Biochemist: The target is a DUF721 domain-containing protein from Saprospiraceae: MQGDNNRPLKEWLQVFAQSPQLRAKLYQTRIEKMWVELMGPVISGYTQRIKLDGHVLLLFIESSSLKSELTIMKENIRTLVNERLGEDFVTEVRVL

The starting binder is a nanobody: EVQLVESGGGLVQAGGSLRLSCVASGITDKLRLMAWYRQPPGNERDWVATIVGDLTDYADSVKGRFTVSRDNAKNTLYLQMNSLEPEDTATYYCWDLMNMIWGQGTLVTVSS

Structural biologist: All the structures and outcomes here come from computation, not from experiment.

Biochemist: Numbering each chain sequentially, the first variant has glycine in place of Leu33, serine in place of Thr56 and tyrosine in place of Trp95. What happens?

Structural biologist: Leu33 in CDR1 rests on target Met73, Trp95 in CDR3 meets target Leu80, and Thr56 in CDR2 has no steady partner. The predicted loss is large, with no reliable pose emerging. Disturbing two hydrophobic contacts may be the cause, but the swaps cannot be separated.

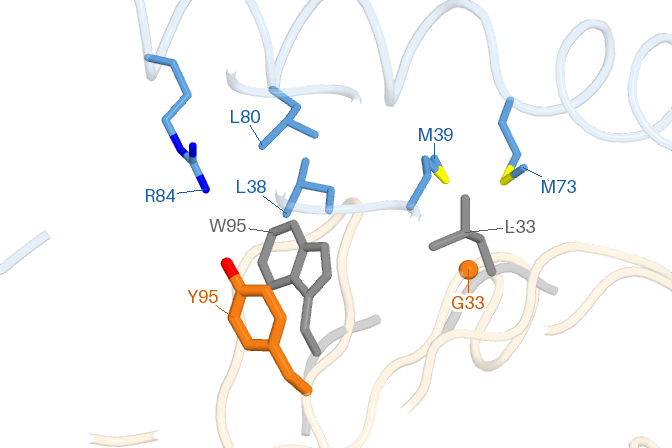
Glycine in place of Leu33 and tyrosine in place of Trp95, with old side chains gray, new ones orange, and target Leu38, Met39, Met73, Leu80 and Arg84 blue. Each close-up shows one of several predicted models, with close polar atoms joined by dashes; the text counts only contacts that most of the models share.

Biochemist: What about asparagine in place of Thr50, glutamine in place of Tyr58 and asparagine in place of Met100?

Structural biologist: The two CDR2 residues make no steady contact, while Met100 in CDR3 lies against target Asn76, Thr79 and Leu80. This variant ranks lower. Asn50 hydrogen-bonds to the backbone of target Met39, and Asn100 keeps target Leu80 and bonds to Glu83. However, binder Arg32 and Val52 lose their packing against target Ile72 and Glu69, respectively. The new bonds may not repay the lost packing.

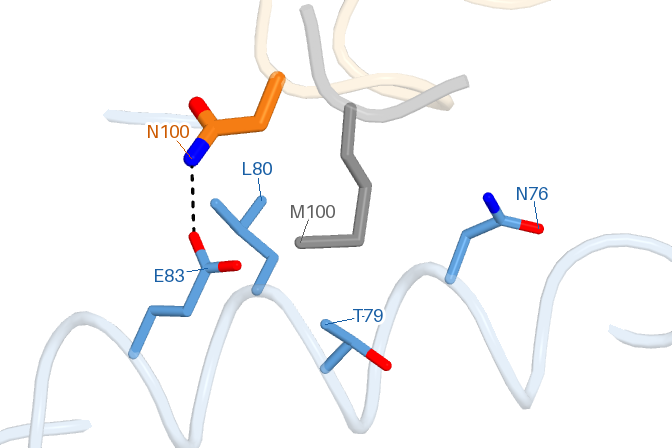
Asparagine in place of Met100, with target Asn76, Thr79, Leu80 and Glu83.

Biochemist: And arginine in place of Lys30?

Structural biologist: Lys30, in CDR1, has no consistent contact. The swap brings a predicted gain, so this becomes the working design. Arg30 forms a salt bridge with target Glu69, while binder Leu55 picks up target Leu66 and binder Trp95 picks up target Leu38. Either the bridge or that added packing could be responsible.

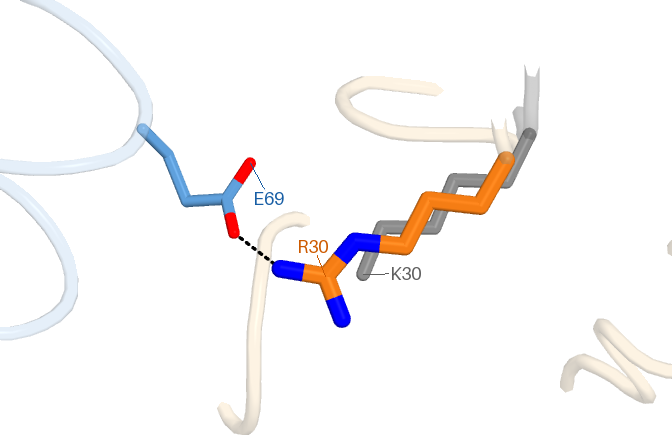
Arginine in place of Lys30, with target Glu69.

Biochemist: How about glycine in place of Asp29, alanine in place of Gly53 and tyrosine in place of Asn99?

Structural biologist: Gly53 in CDR2 grazes target Glu69; Asp29 in CDR1 and Asn99 in CDR3 have no steady partners. The variant outperforms in silico, and all three swaps join the working design. Only Ala53 gains a contact, with target Ser65. Its methyl may improve the fit, though no swap can be credited alone.

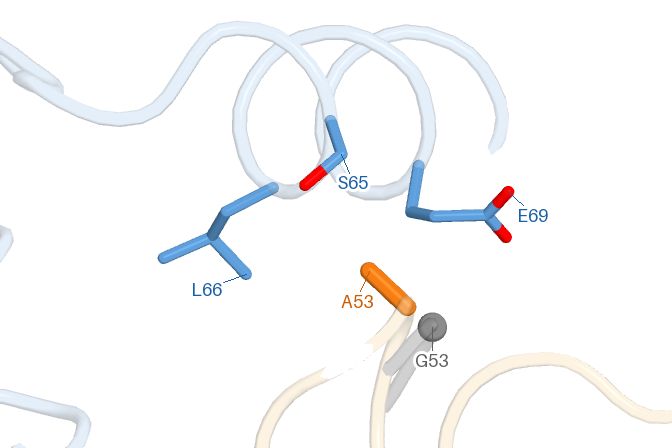
Alanine in place of Gly53, with target Ser65, Leu66 and Glu69.

Biochemist: What does phenylalanine in place of Leu55 do?

Structural biologist: This CDR2 leucine sits against target Ile43, Tyr46 and Leu66. Computed binding is essentially unchanged, and leucine stays. The ring keeps those partners and adds target Ser63, but binder Asp54 loses its hydrogen bond to target Ser65, perhaps an even trade.

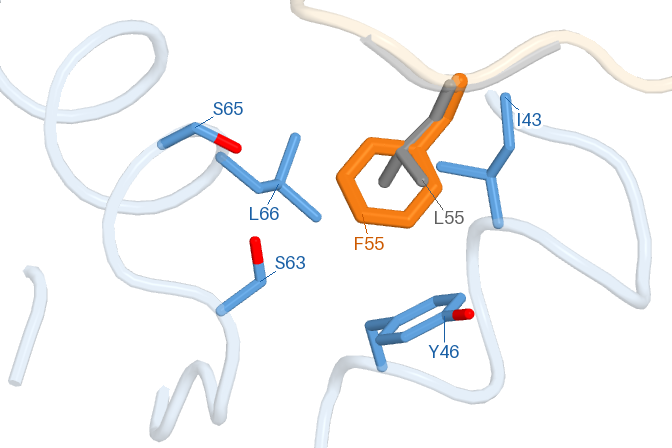
Phenylalanine in place of Leu55, with target Ile43, Tyr46, Ser63, Ser65 and Leu66.

Biochemist: And glutamine in place of Leu33?

Structural biologist: Leu33 now touches target Met39 and Met73. The swap is predicted to destabilize the complex severely. Glutamine contacts target Ile43 and Met73 and bonds to the Met39 backbone, but binder Asp57 loses target Gly40 and binder Trp95 loses target Leu38. A polar amide is probably costly to bury among these nonpolar side chains.

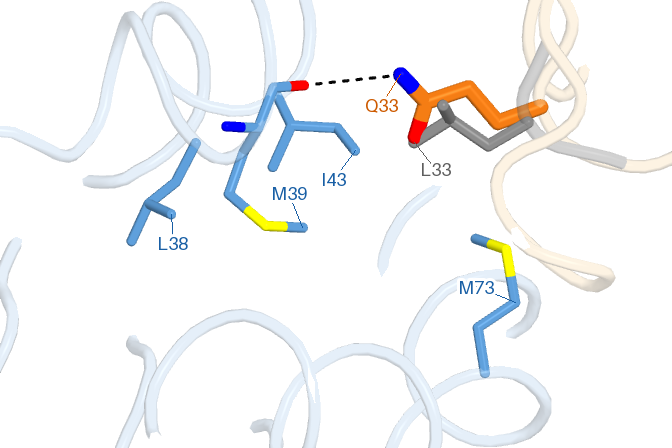
Glutamine in place of Leu33, with target Leu38, Met39, Ile43 and Met73.

Biochemist: What happens with lysine in place of Arg30?

Structural biologist: Arg30 pairs with target Glu69. The ranking holds about level, and arginine remains. In this background lysine makes the same salt bridge, and binder Leu33 adds target Leu38, so arginine itself seems unnecessary here.

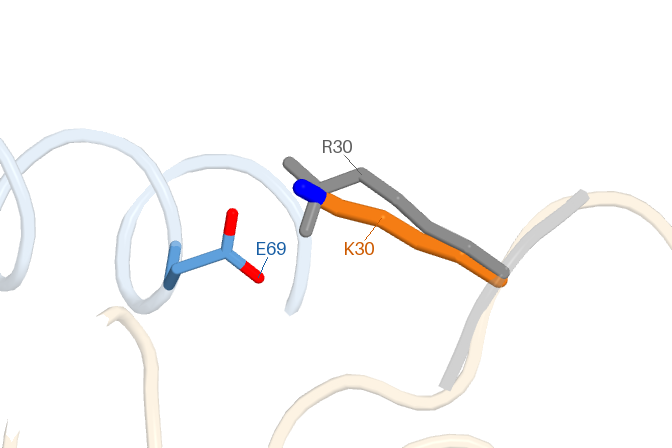
Lysine in place of Arg30, with target Glu69.

Biochemist: And lysine in place of Thr50?

Structural biologist: In the working design, Thr50 hydrogen-bonds to the backbone of target Leu38 and touches Met39 and Ile43. Computed binding goes down. Lysine bonds to the target backbone at Glu37 and Leu38 and lies along Leu38 and Met39, but gives up Ile43. A long, charged side chain may suit this largely nonpolar spot poorly.

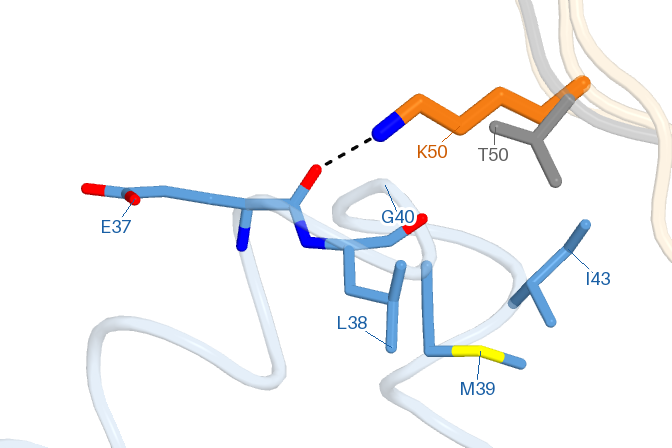
Lysine in place of Thr50, with target Glu37, Leu38, Met39, Gly40 and Ile43.

Biochemist: How does lysine in place of Arg32 fare?

Structural biologist: Arg32 in CDR1 forms a salt bridge with target Glu69 and leans on Ile72 and Met73. The variant ranks far lower and cannot be placed on the target with confidence. Since the charge is preserved, arginine's reach and flat guanidinium group probably matter.

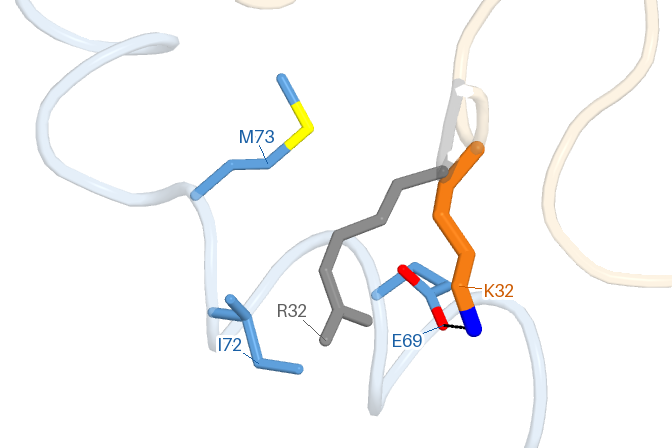
Lysine in place of Arg32, with target Glu69, Ile72 and Met73.

Biochemist: What about valine in place of Leu33, leucine in place of Thr56 and glycine in place of Asp57?

Structural biologist: Leu33 contacts target Met39 and Met73, and Thr56 skims target Ile43. Asp57, in CDR2, covers target Gly40, Val42 and Ile43, bonding to the backbone of the latter two. The combination underperforms in silico. Val33 touches target Ile43 and Met73, Leu56 has no steady partner, and Gly57 only brushes target Val42. The binder shifts, and its Thr50 loses the bond to target Leu38. Lost backbone bonds may contribute, but the three effects are entangled.

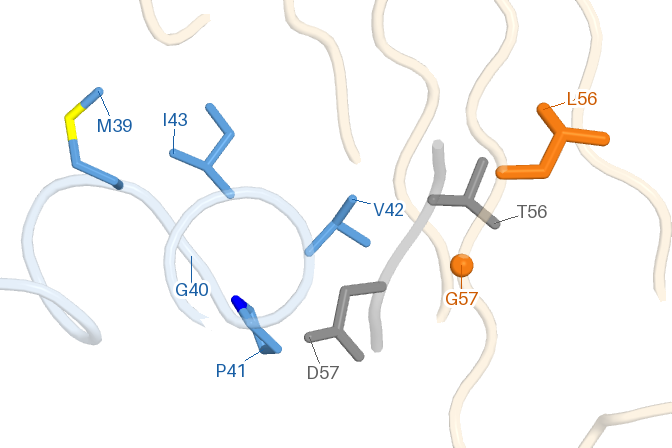
Glycine in place of Asp57 and leucine in place of Thr56, with target Met39 through Ile43.

Biochemist: And serine in place of Asp57?

Structural biologist: The aspartate holds that same target stretch, Gly40, Val42 and Ile43. Computed binding goes up, and serine enters the working design. It hydrogen-bonds to the backbone of target Met39, Val42 and Ile43 while nestling against Gly40 and Ile43. Binder framework residue Trp47 also gains a bond to the backbone of target Leu38. A small, neutral hydroxyl probably fits this turn between helices more easily than a carboxylate.

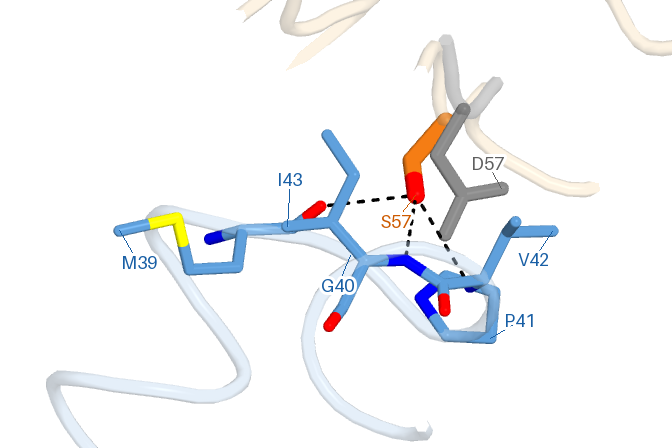
Serine in place of Asp57, with target Met39 through Ile43.

Biochemist: What does isoleucine in place of Ser57 do?

Structural biologist: Ser57 bonds to the backbone of that target turn. The result is a large predicted loss, with no dependable pose. Isoleucine's side chain cannot hydrogen-bond, and its branched bulk probably crowds the turn.

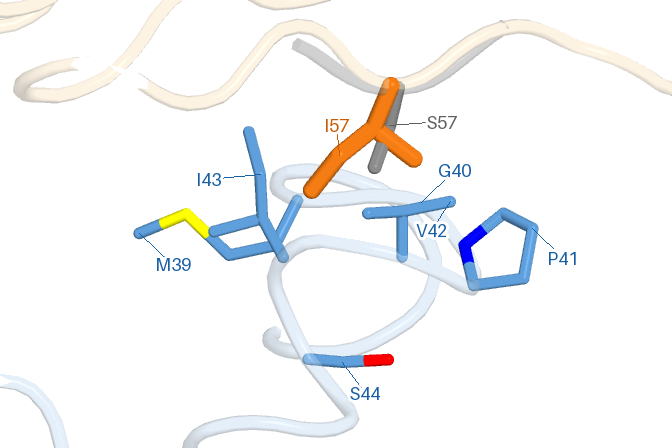
Isoleucine in place of Ser57, overlaid on the earlier design's pose, with target Met39 through Ser44.

Biochemist: And arginine in place of Ser57?

Structural biologist: Again the serine's partners are target Met39, Gly40, Val42 and Ile43. This variant underperforms badly in silico. Arginine instead contacts target Val42 and Tyr46, hydrogen-bonding to the tyrosine. The binder moves, and its Trp47 loses target Leu38 and Gly40. Arginine is likely too long for the space serine occupies.

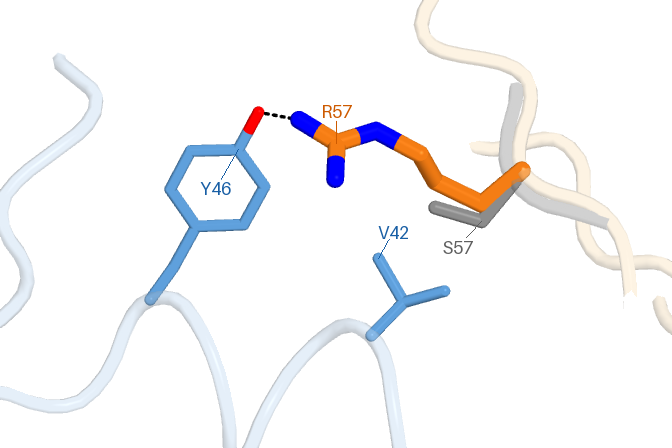
Arginine in place of Ser57, with the old binder overlaid on the new pose beside target Val42 and Tyr46.

Biochemist: How about proline in place of Leu55?

Structural biologist: Leu55 covers target Ile43, Tyr46 and Leu66. Computed binding drops sharply. Proline makes no lasting contact, the pose changes, and binder Arg30, Leu33 and Trp47 each lose an interaction. Proline probably both uncovers the hydrophobic patch and distorts CDR2.

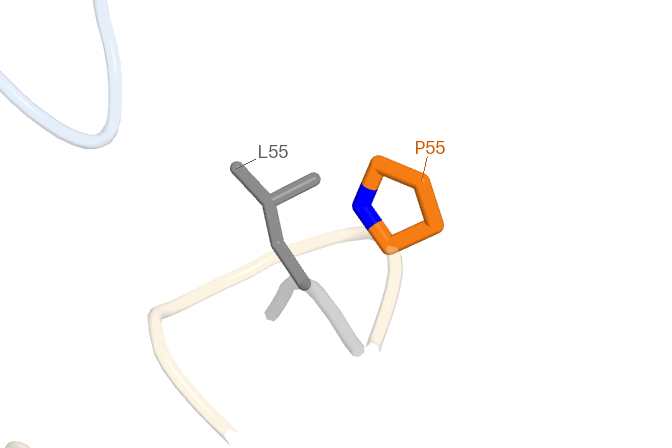
Proline in place of Leu55, with the old binder overlaid on the new pose and no target residue near enough to draw.

Biochemist: What happens with glycine in place of Arg30?

Structural biologist: Arg30 has its salt bridge to target Glu69. There is no clear predicted change, and the working design keeps arginine. Glycine has no steady contact, so this bridge looks dispensable, perhaps because binder Arg32 already engages that glutamate. The bridge alone does not readily explain the earlier gain.

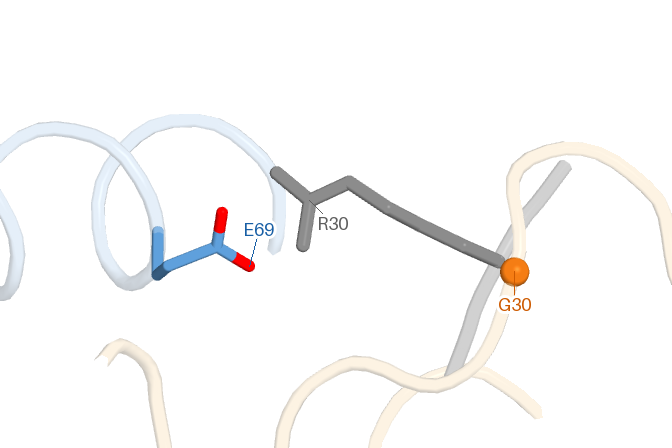
Glycine in place of Arg30, with target Glu69.

Biochemist: And serine in place of Met100?

Structural biologist: Met100 lies across target Asn76, Thr79 and Leu80. The variant ranks about the same, so methionine stays. Serine only grazes target Glu83, and binder Met98 loses target Met73, but binder Leu97 reaches target Leu80, which may compensate.

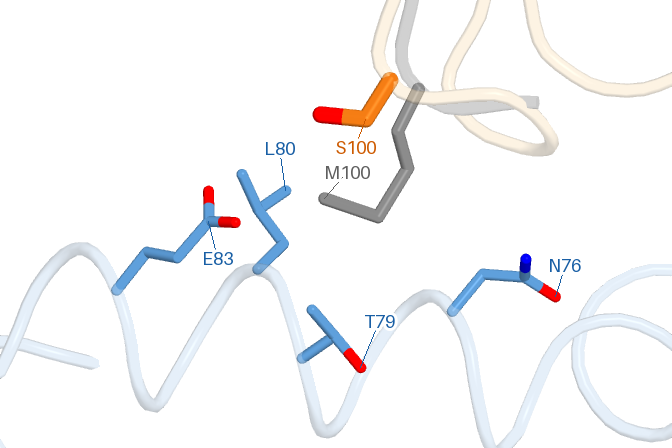
Serine in place of Met100, with target Asn76, Thr79, Leu80 and Glu83.

Biochemist: What about tryptophan in place of Leu55?

Structural biologist: The leucine's partners are still target Ile43, Tyr46 and Leu66. The swap is predicted to destabilize the complex greatly. Tryptophan keeps them and adds target Val42, but binder Ala53 and Asp54 both lose target Ser65, and binder Arg30 loses its bridge. Since phenylalanine is tolerated, the larger indole probably exceeds the available room and displaces its neighbors.

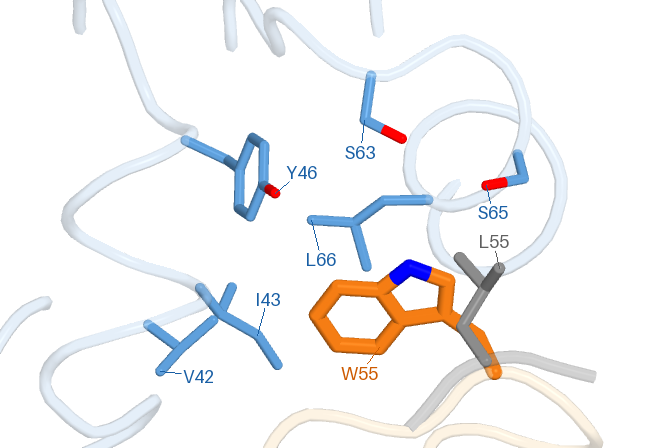
Tryptophan in place of Leu55, with the old binder overlaid on the new pose beside target Val42, Ile43, Tyr46, Ser63, Ser65 and Leu66.

Biochemist: Which design comes out best overall?

Structural biologist: The one with glycine in place of Asp29, arginine in place of Lys30, alanine in place of Gly53, serine in place of Asp57 and tyrosine in place of Asn99. It ranks far higher than the start, and its interface is predicted with confidence: EVQLVESGGGLVQAGGSLRLSCVASGITGRLRLMAWYRQPPGNERDWVATIVADLTSYADSVKGRFTVSRDNAKNTLYLQMNSLEPEDTATYYCWDLMYMIWGQGTLVTVSS

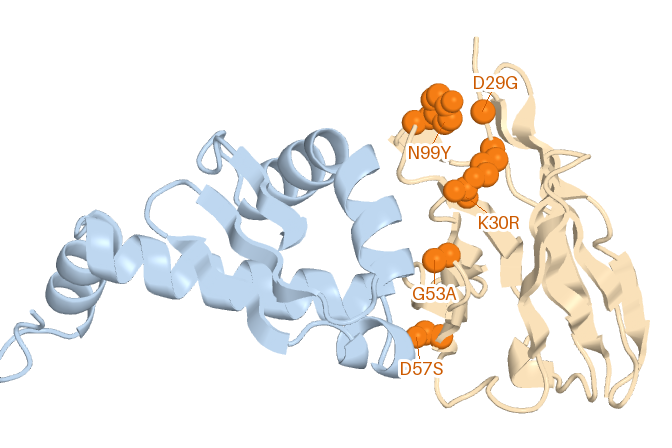
The whole final complex, with the target pale blue, the binder pale orange and side chains that differ from the start as orange spheres.

Biochemist: So what does this target want from a binder?

Structural biologist: The predictions favor arginine at binder position 32, against target Glu69, Ile72 and Met73, and leucine at 33, against target Met39 and Met73. At 55 they favor leucine or phenylalanine over target Ile43, Tyr46 and Leu66. Small hydroxyl side chains, the binder's Thr50 and Ser57, suit the target backbone from Leu38 to Ile43. Binder Trp47, Val52, Trp95, Leu97 and Met98 add nonpolar contacts, though none is varied alone, while positions 30 and 100 are more forgiving.

The predictions disfavor lysine at 32 or 50, a polar amide at 33, proline or tryptophan at 55, and bulk at 57. Across this interface, they favor side chains of fitting size and polarity over those that merely add contacts.